# Designing a minibinder for lateral flagellar hook associated protein 2

The target was the FliD-like lateral flagellar hook associated protein 2 of Enterobacteriaceae.

Target sequence: MSIVDYGITLDSHGHLQIDSDQFNDEMAKNPDGLTSIFVGDNSMVAQMDDLINTYTDSSNGIITLRQQNIDDQMSKIQDEGDQLTDTYNANYDRYLEEYTNTLVEVYTMKASMAAFA

Starting minibinder: PPPDFSGLPTPEGLAEMNEELREIREDVEEASDEDGDSRADAQLEAVEEFIEVVEAFEEIVRRL

The predicted pose of the binder on its target:
């Protein structure tokens, strides 16, 4: 039993879609199967909730450091600006890596959903 | 040059997505007490909402 049986698939662009006729047909055969896929400790909803929470923790760190860098630049207009710029550039590269990893995790979750087919 | 962060989600916006997921879970669980077409209709709508959350989150993250 898998979500494909309920009509949930990836289209040619990698977006999730649902066929309502197939969903209704499978619900008539196995209504409790959907509930176990969507409700529970390891359900797809629980996995998405965990992914968003993980991203939120990373985003809070990034947003805070971006705000601190902006505030430091505005409140510390001084002769020693070169060192601030070097620090900002080094931190910027680290934050690009965090955002890239998040996109990989989202794609991994979507691929895992399709693999239950 | 640094990326444009003007489109990044806020912590409040991400918490709203988590709240939506919690409501989706509750709707699926509550509809499990219904029968036949009522259960199918309610749970189809909840699945459609879940798909929208997943696609919206991916779009936000892609704006890195």
């Amino acid at each position: 039993m898998s979500i494909v049986d309920y009509g949930i698939t990836l289209d040619s662009h990698g977006h999730l879609q649902i066929d309502s006729d197939q969903f209704n047909d499978e619900m008539a055969k196995n209504p409790d199967g959907l509930t176990s896929i969507f409700v529970g400790d390891n359900s797809m909803v629980a996995q998405m909730d965990d992914l968003i929470n993980t991203y939120t923790d990373s985003s809070n760190g990034i947003i805070t450091l971006r705000q601190q860098n902006i505030d430091d630049q505005m409140s510390k207009i001084q002769d020693e600006g070169d060192q601030l710029t070097d620090t900002y550039n080094a931190n910027y590269d680290r934050y690009l890596e965090e955002y890239t990893n998040t996109l990989v995790e989202v794609y991994t979750m979507k691929a895992s959903m399709a693999a239950f087919a | 040059p640094p990326p444009d962060f003007s489109g990044l989600p806020t912590p409040e916006g991400l918490a709203e997505m988590n709240e939506e997921l919690r409501e989706i879970r509750e709707d699926v669980e509550e509809a499990s007490d219904e029968d036949g077409d009522s259960r199918a209709d309610a749970q189809l709508e909840a699945v459609e909402e879940f798909i929208e959350v997943v696609e919206a989150f991916e779009e936000i993250v892609r704006r890195l």

All structures and changes in binding described here were computed, not measured.

## The two binder helices

The first candidate put histidine in place of the binder's Arg25 and leucine in place of Phe57. It scored below the starting design and had no reliable binding mode. Arg25, in helix 1, had rested on target Val39 and Ala46, while Phe57, in helix 2, had covered target Met48, Ile52, Tyr55 and Val106. Leucine may have been too small for that hydrophobic patch.

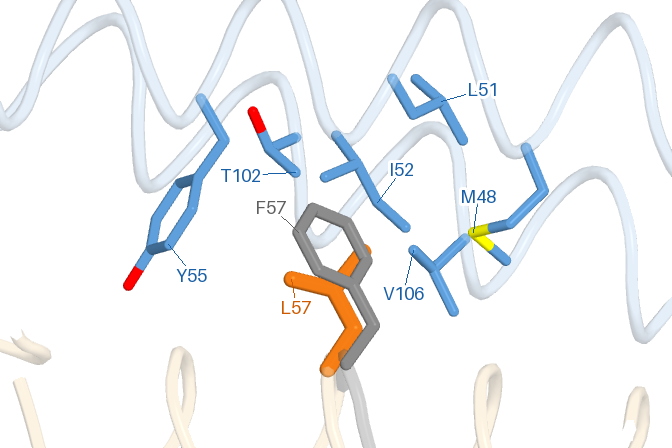
Leucine in place of binder Phe57 near target Met48, Ile52 and Tyr55, with the old side chain gray, the new one orange and target residues blue. These views use one predicted model apiece and draw its polar contacts as dashes; only those that persist from model to model count as bonds in the text.

Glutamine in place of Asn18 and isoleucine in place of Val28, both in helix 1, were predicted to stabilize the complex. Gln18 kept the hydrogen bonds to target Asp49 and reached target Asn53 as well. Ile28 extended its packing from target Val39 to Thr35 and Phe38. An extra carbon at each site plausibly improved the fit, and this candidate became the best design so far.

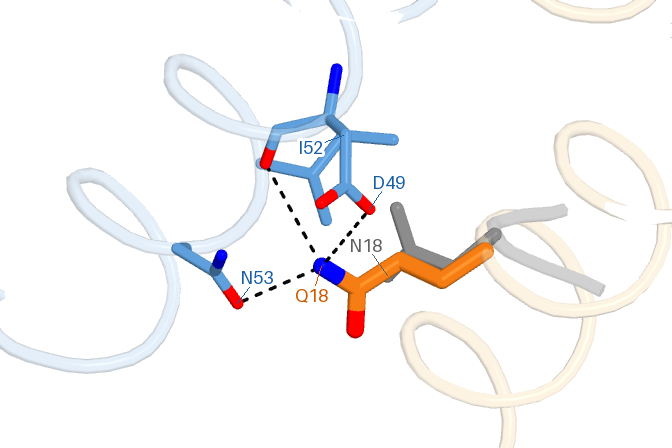
Glutamine in place of binder Asn18, with target Asp49, Ile52 and Asn53.

Phenylalanine in place of Met17, arginine in place of Val61 and valine in place of Leu64 were computed to be strongly unfavorable, with no dependable placement on the target. Met17 had only grazed target Ile52, but Val61 and the terminal Leu64 had packed around target Tyr99. The responsible substitution could not be identified.

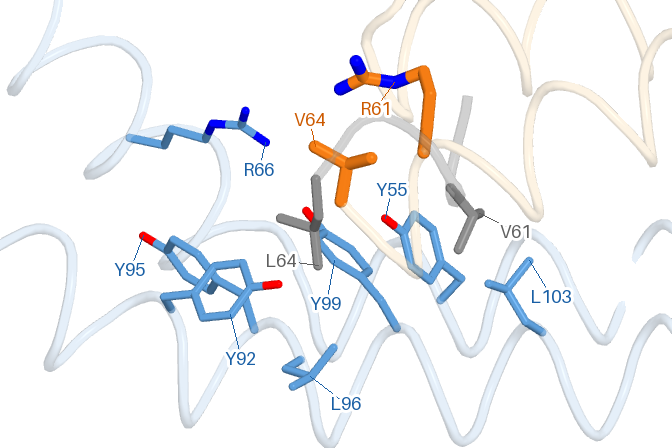
Arginine in place of binder Val61 and valine in place of Leu64, overlaid on the earlier pose near target Tyr55, Tyr95 and Tyr99.

With alanine in place of Glu16 and tyrosine in place of Phe50, the next candidate scored far below the best design so far. Its position on the target was uncertain. Glu16, in helix 1, had made no consistent contact, whereas Phe50, in helix 2, had nestled among target Phe38, Met44, Val45 and Met48. These contacts did not reveal why such modest changes cost so much.

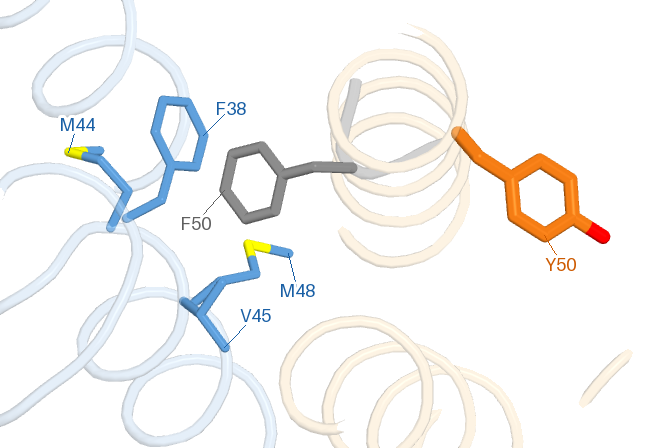
Tyrosine in place of binder Phe50, overlaid on the earlier pose among target Phe38, Met44, Val45 and Met48.

Arginine in place of Leu21, threonine in place of Ile51 and isoleucine in place of Val61 were predicted to destabilize the complex severely. No convincing arrangement emerged. Leu21 had lain against target Val45, Met48 and Asp49, and Ile51 against target Leu16 and Ile18. Charge or a small polar group may have suited these largely nonpolar surfaces poorly.

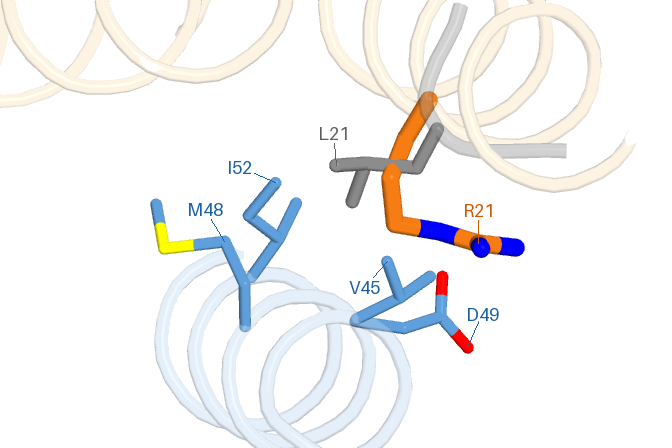
Arginine in place of binder Leu21, overlaid on the earlier pose beside target Val45, Met48 and Asp49.

## The start of helix 2

Isoleucine in place of Arg39, leucine in place of Ala40 and lysine in place of Leu64 scored far below the best design so far, without a well-defined complex. Arg39 had formed a salt bridge with target Asp32 and hydrogen bonds to target Thr35 and the Pro31 backbone. An isoleucine side chain could supply none of these, and Leu40 may also have crowded target Met27.

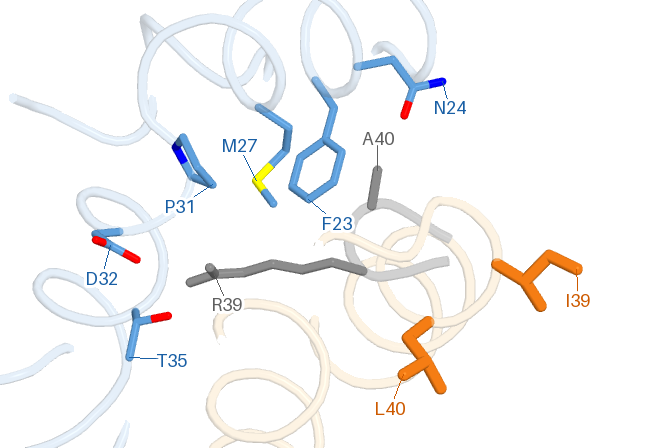
Isoleucine in place of binder Arg39 and leucine in place of Ala40, overlaid on the earlier pose near target Met27, Asp32 and Thr35.

Another candidate had aspartate in place of Glu29, glutamate in place of Arg39 and isoleucine in place of Leu44. It was computed to be highly unfavorable and could not be placed reliably. Glu39 would have brought negative charge toward target Asp32, a likely repulsion. The other substitutions could also have disturbed packing, position 29 against target Val39 and position 44 against target Ile18 and Phe23.

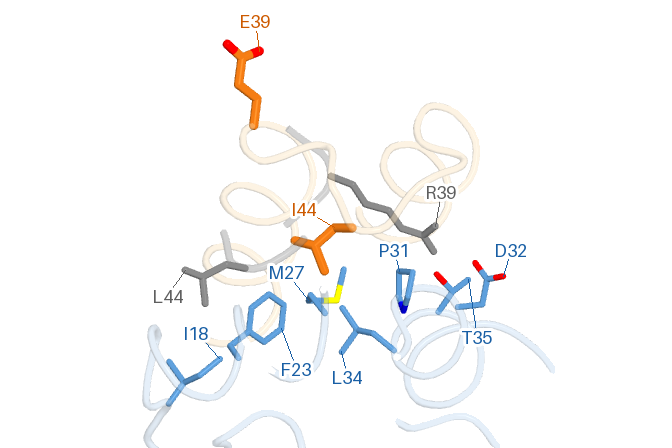
Glutamate in place of binder Arg39 and isoleucine in place of Leu44, overlaid on the earlier pose near target Ile18, Phe23 and Asp32.

## The N-terminal loop and the helical faces

Tyrosine in place of Phe5 and methionine in place of Arg25 scored about level with the best design so far and were not kept. Tyr5, in the N-terminal loop, leaned more fully on target Ile70, and Met25 added target Val45 to its contact with Val39. Binder Ile28, however, left target Thr35, perhaps offsetting those gains.

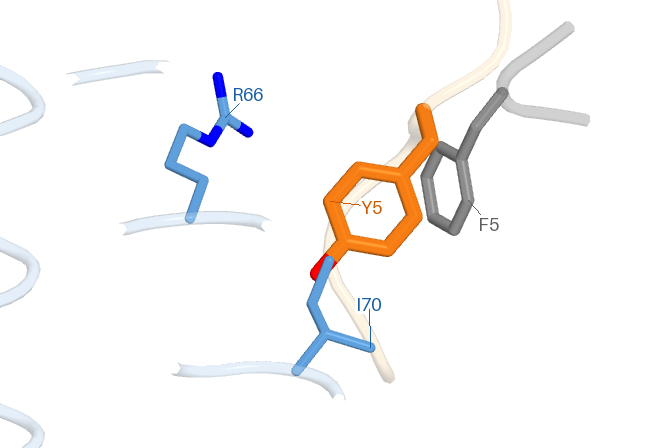
Tyrosine in place of binder Phe5 near target Arg66 and Ile70, with the old binder overlaid on the new pose.

Along helix 2, tyrosine in place of Phe50, aspartate in place of Glu55 and glutamate in place of Val61 were computed to be favorable, and were carried forward. Tyr50 preserved the aromatic packing and added a hydrogen bond to the backbone of target Met44. Glu61 exchanged hydrophobic contacts for a hydrogen bond to target Tyr55, while the shorter Asp55 gave up a salt bridge with target Lys110. The new hydrogen bonds may have outweighed the losses. Tyr50 alone was therefore an insufficient explanation for its earlier poor showing alongside Ala16.

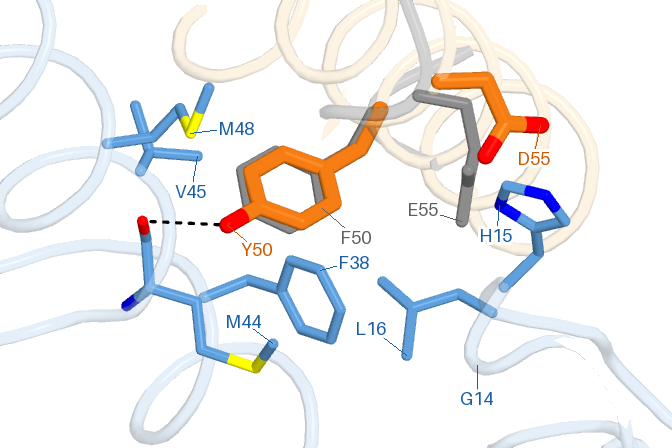
Tyrosine in place of binder Phe50 and aspartate in place of Glu55, with target His15, Leu16, Phe38 and Met44.

Lysine in place of Leu21, isoleucine in place of Ser32 and leucine in place of Gln43 were predicted to destabilize the complex greatly, leaving its geometry uncertain. Position 21 again carried a charge where leucine had met target Met48. Ile32 also lacked the hydroxyl that had bonded to target Thr35, and Gln43 had been packed against target Leu34. Any of these changes could have contributed.

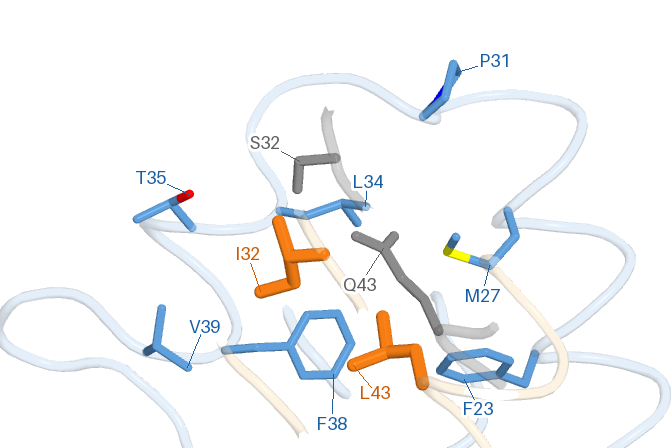
Leucine in place of binder Gln43 and isoleucine in place of Ser32, near target Leu34, Thr35 and Val39.

## The edges of the interface

A candidate with glutamate in place of Pro11 and glutamine in place of Leu44 scored above the best design so far and replaced it. Near the start of helix 1, Glu11 reached target Ile63, where proline no longer made steady contact. Gln44 retained leucine's packing on target Ile18, Ser20 and Phe23 and added a hydrogen bond to Ser20. An amide on a flexible carbon chain seemed well suited to this partly polar surface.

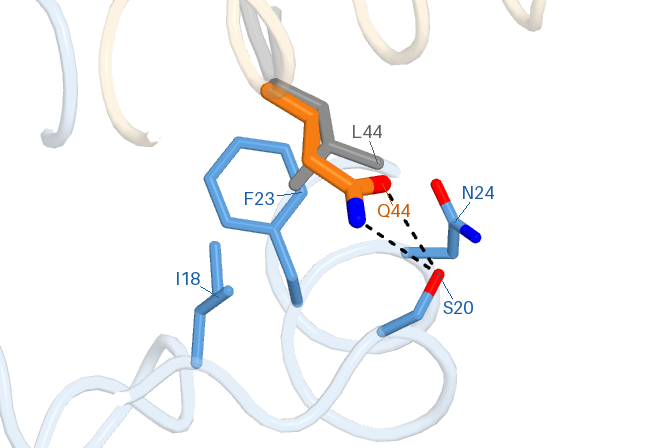
Glutamine in place of binder Leu44, with target Ile18, Ser20 and Phe23.

Glutamate in place of Gln44 and arginine in place of Glu61 were computed to be roughly neutral and were set aside. Glu44 still bonded to target Ser20, and Arg61 packed on target Tyr55 without the hydrogen bond. Position 61 thus appeared to accept either charge in this setting.

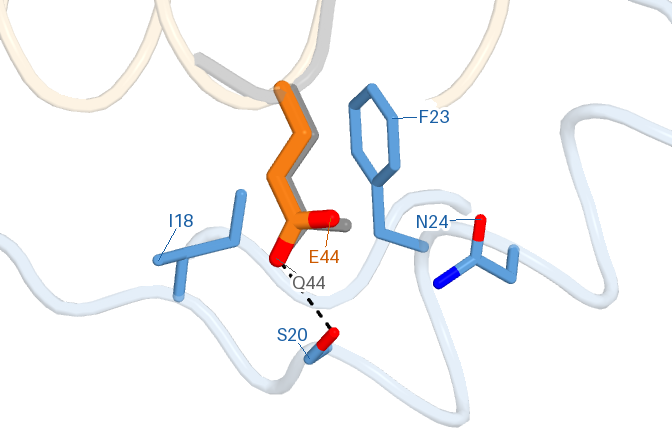
Glutamate in place of binder Gln44, with target Ile18, Ser20 and Phe23.

Alanine in place of Gln18, aspartate in place of Glu58 and tyrosine in place of Leu64 were computed to be very unfavorable. Ala18 lost the hydrogen bonds to target Asp49 and Asn53, and Asp58 lost the one to target His15. Tyr64 moved from target Tyr55 to Arg66, making a hydrogen bond through its backbone. That gain apparently could not repay the shortening of the polar side chains.

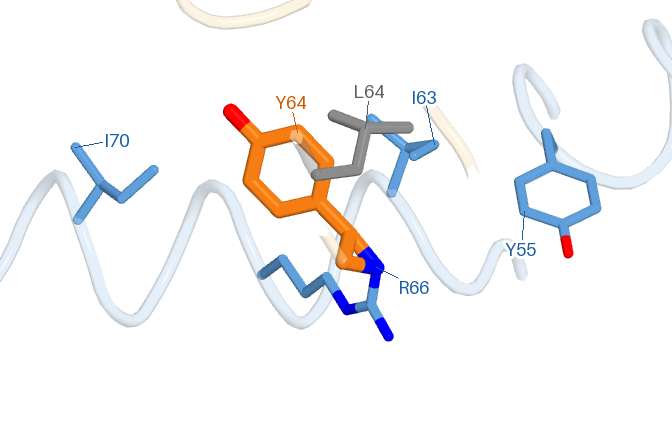
Tyrosine in place of binder Leu64, with target Tyr55, Ile63 and Arg66.

With tyrosine in place of both Glu11 and Ile51, the predicted stability was essentially unchanged, and neither substitution was retained. Tyr11 added packing on target Thr56. Tyr51 kept target Leu16 but traded Gln17 and Ile18 for Ile8, Leu10 and Phe38. Nearby, binder Val54 left target Leu16 and Glu58 lost its bond to target His15, so the larger rings seemed mainly to redistribute contacts.

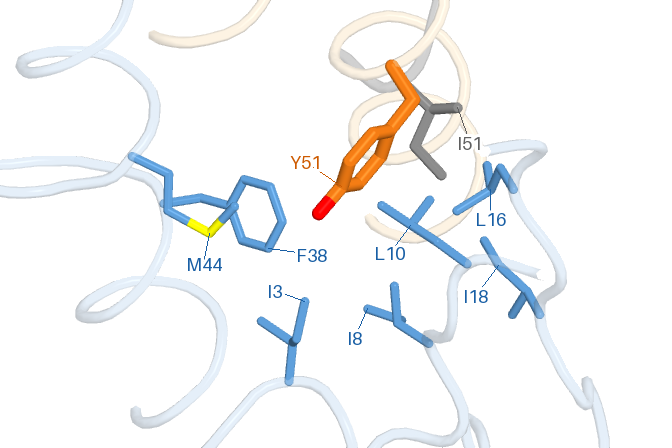
Tyrosine in place of binder Ile51, with target Ile8, Leu10, Leu16 and Phe38.

## Helix 1 and the central hydrophobic patch

Proline in place of Thr10, leucine in place of Met17 and aspartate in place of Glu26, all in helix 1, were predicted to stabilize the complex and gave a new best design so far. Pro10 only brushed target Ile63, Leu17 remained marginal to target Ile52, and Asp26 had no regular partner. The contacts did not explain the gain, which might have arisen within the binder's own fold.

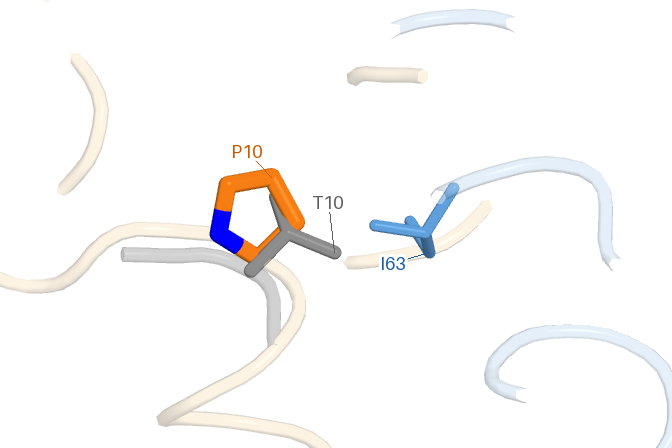
Proline in place of binder Thr10, beside target Ile63.

Phenylalanine in place of Leu21, glycine in place of Tyr50 and serine in place of Asp55 scored far below the best design so far. Gly50 forfeited the ring's packing and its hydrogen bond to target Met44. Phe21 kept only target Met48, Ser55 had no steady contact, and binder Ile28 slipped off target Thr35 and Val39. Emptying the hydrophobic site with a residue that also weakens helices was probably the main cost, although it was not tested alone.

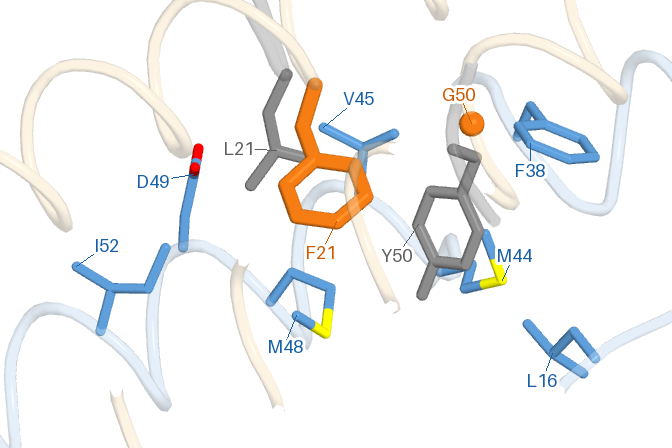
Phenylalanine in place of binder Leu21 and glycine in place of Tyr50, with target Phe38, Met44, Val45 and Met48.

## What the target favored

The best design overall was the candidate that introduced Pro10, Leu17 and Asp26. It also inherited Glu11, Gln18, Ile28, Gln44, Tyr50, Asp55 and Glu61. It scored far above the starting design, with a confidently predicted interface.

Final minibinder: PPPDFSGLPPEEGLAELQEELREIRDDIEEASDEDGDSRADAQQEAVEEYIEVVDAFEEIERRL

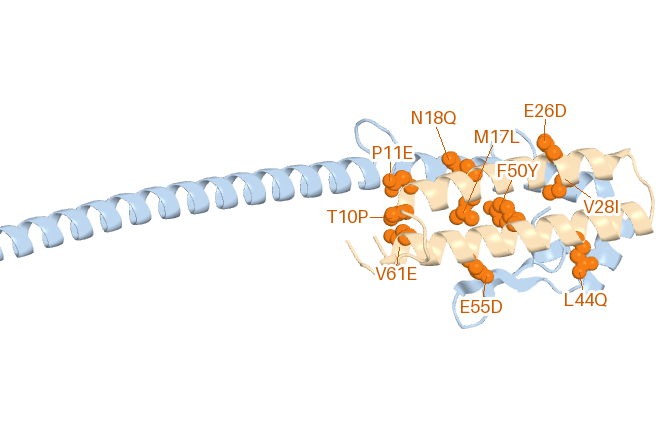
The final complex, with the target pale blue, the binder pale orange and side chains that differ from the start as orange spheres.

The predictions favored a hydrophobic center, with binder Leu21, Ile28, Tyr50 and Phe57 covering the target surface around Phe38, Val45, Met48 and Ile52. Binder Val47 and Ile51 extended this packing onto the target strands, where position 51 also tolerated tyrosine.

Around that center, the models favored polar side chains able to reach a partner: binder Gln18 for target Asp49 and Asn53, Arg39 for target Asp32, Ser32 for target Thr35, and glutamine or glutamate at 44 for target Ser20. Binder positions 5, 11 and 61 appeared more permissive.

The predictions argued against charge or extra bulk at binder position 21, removing the ring at 50 or 57, replacing Arg39 or Leu64, and shortening Gln18 or Glu58. Because every candidate combined substitutions, each of these preferences remained an inference about the individual position.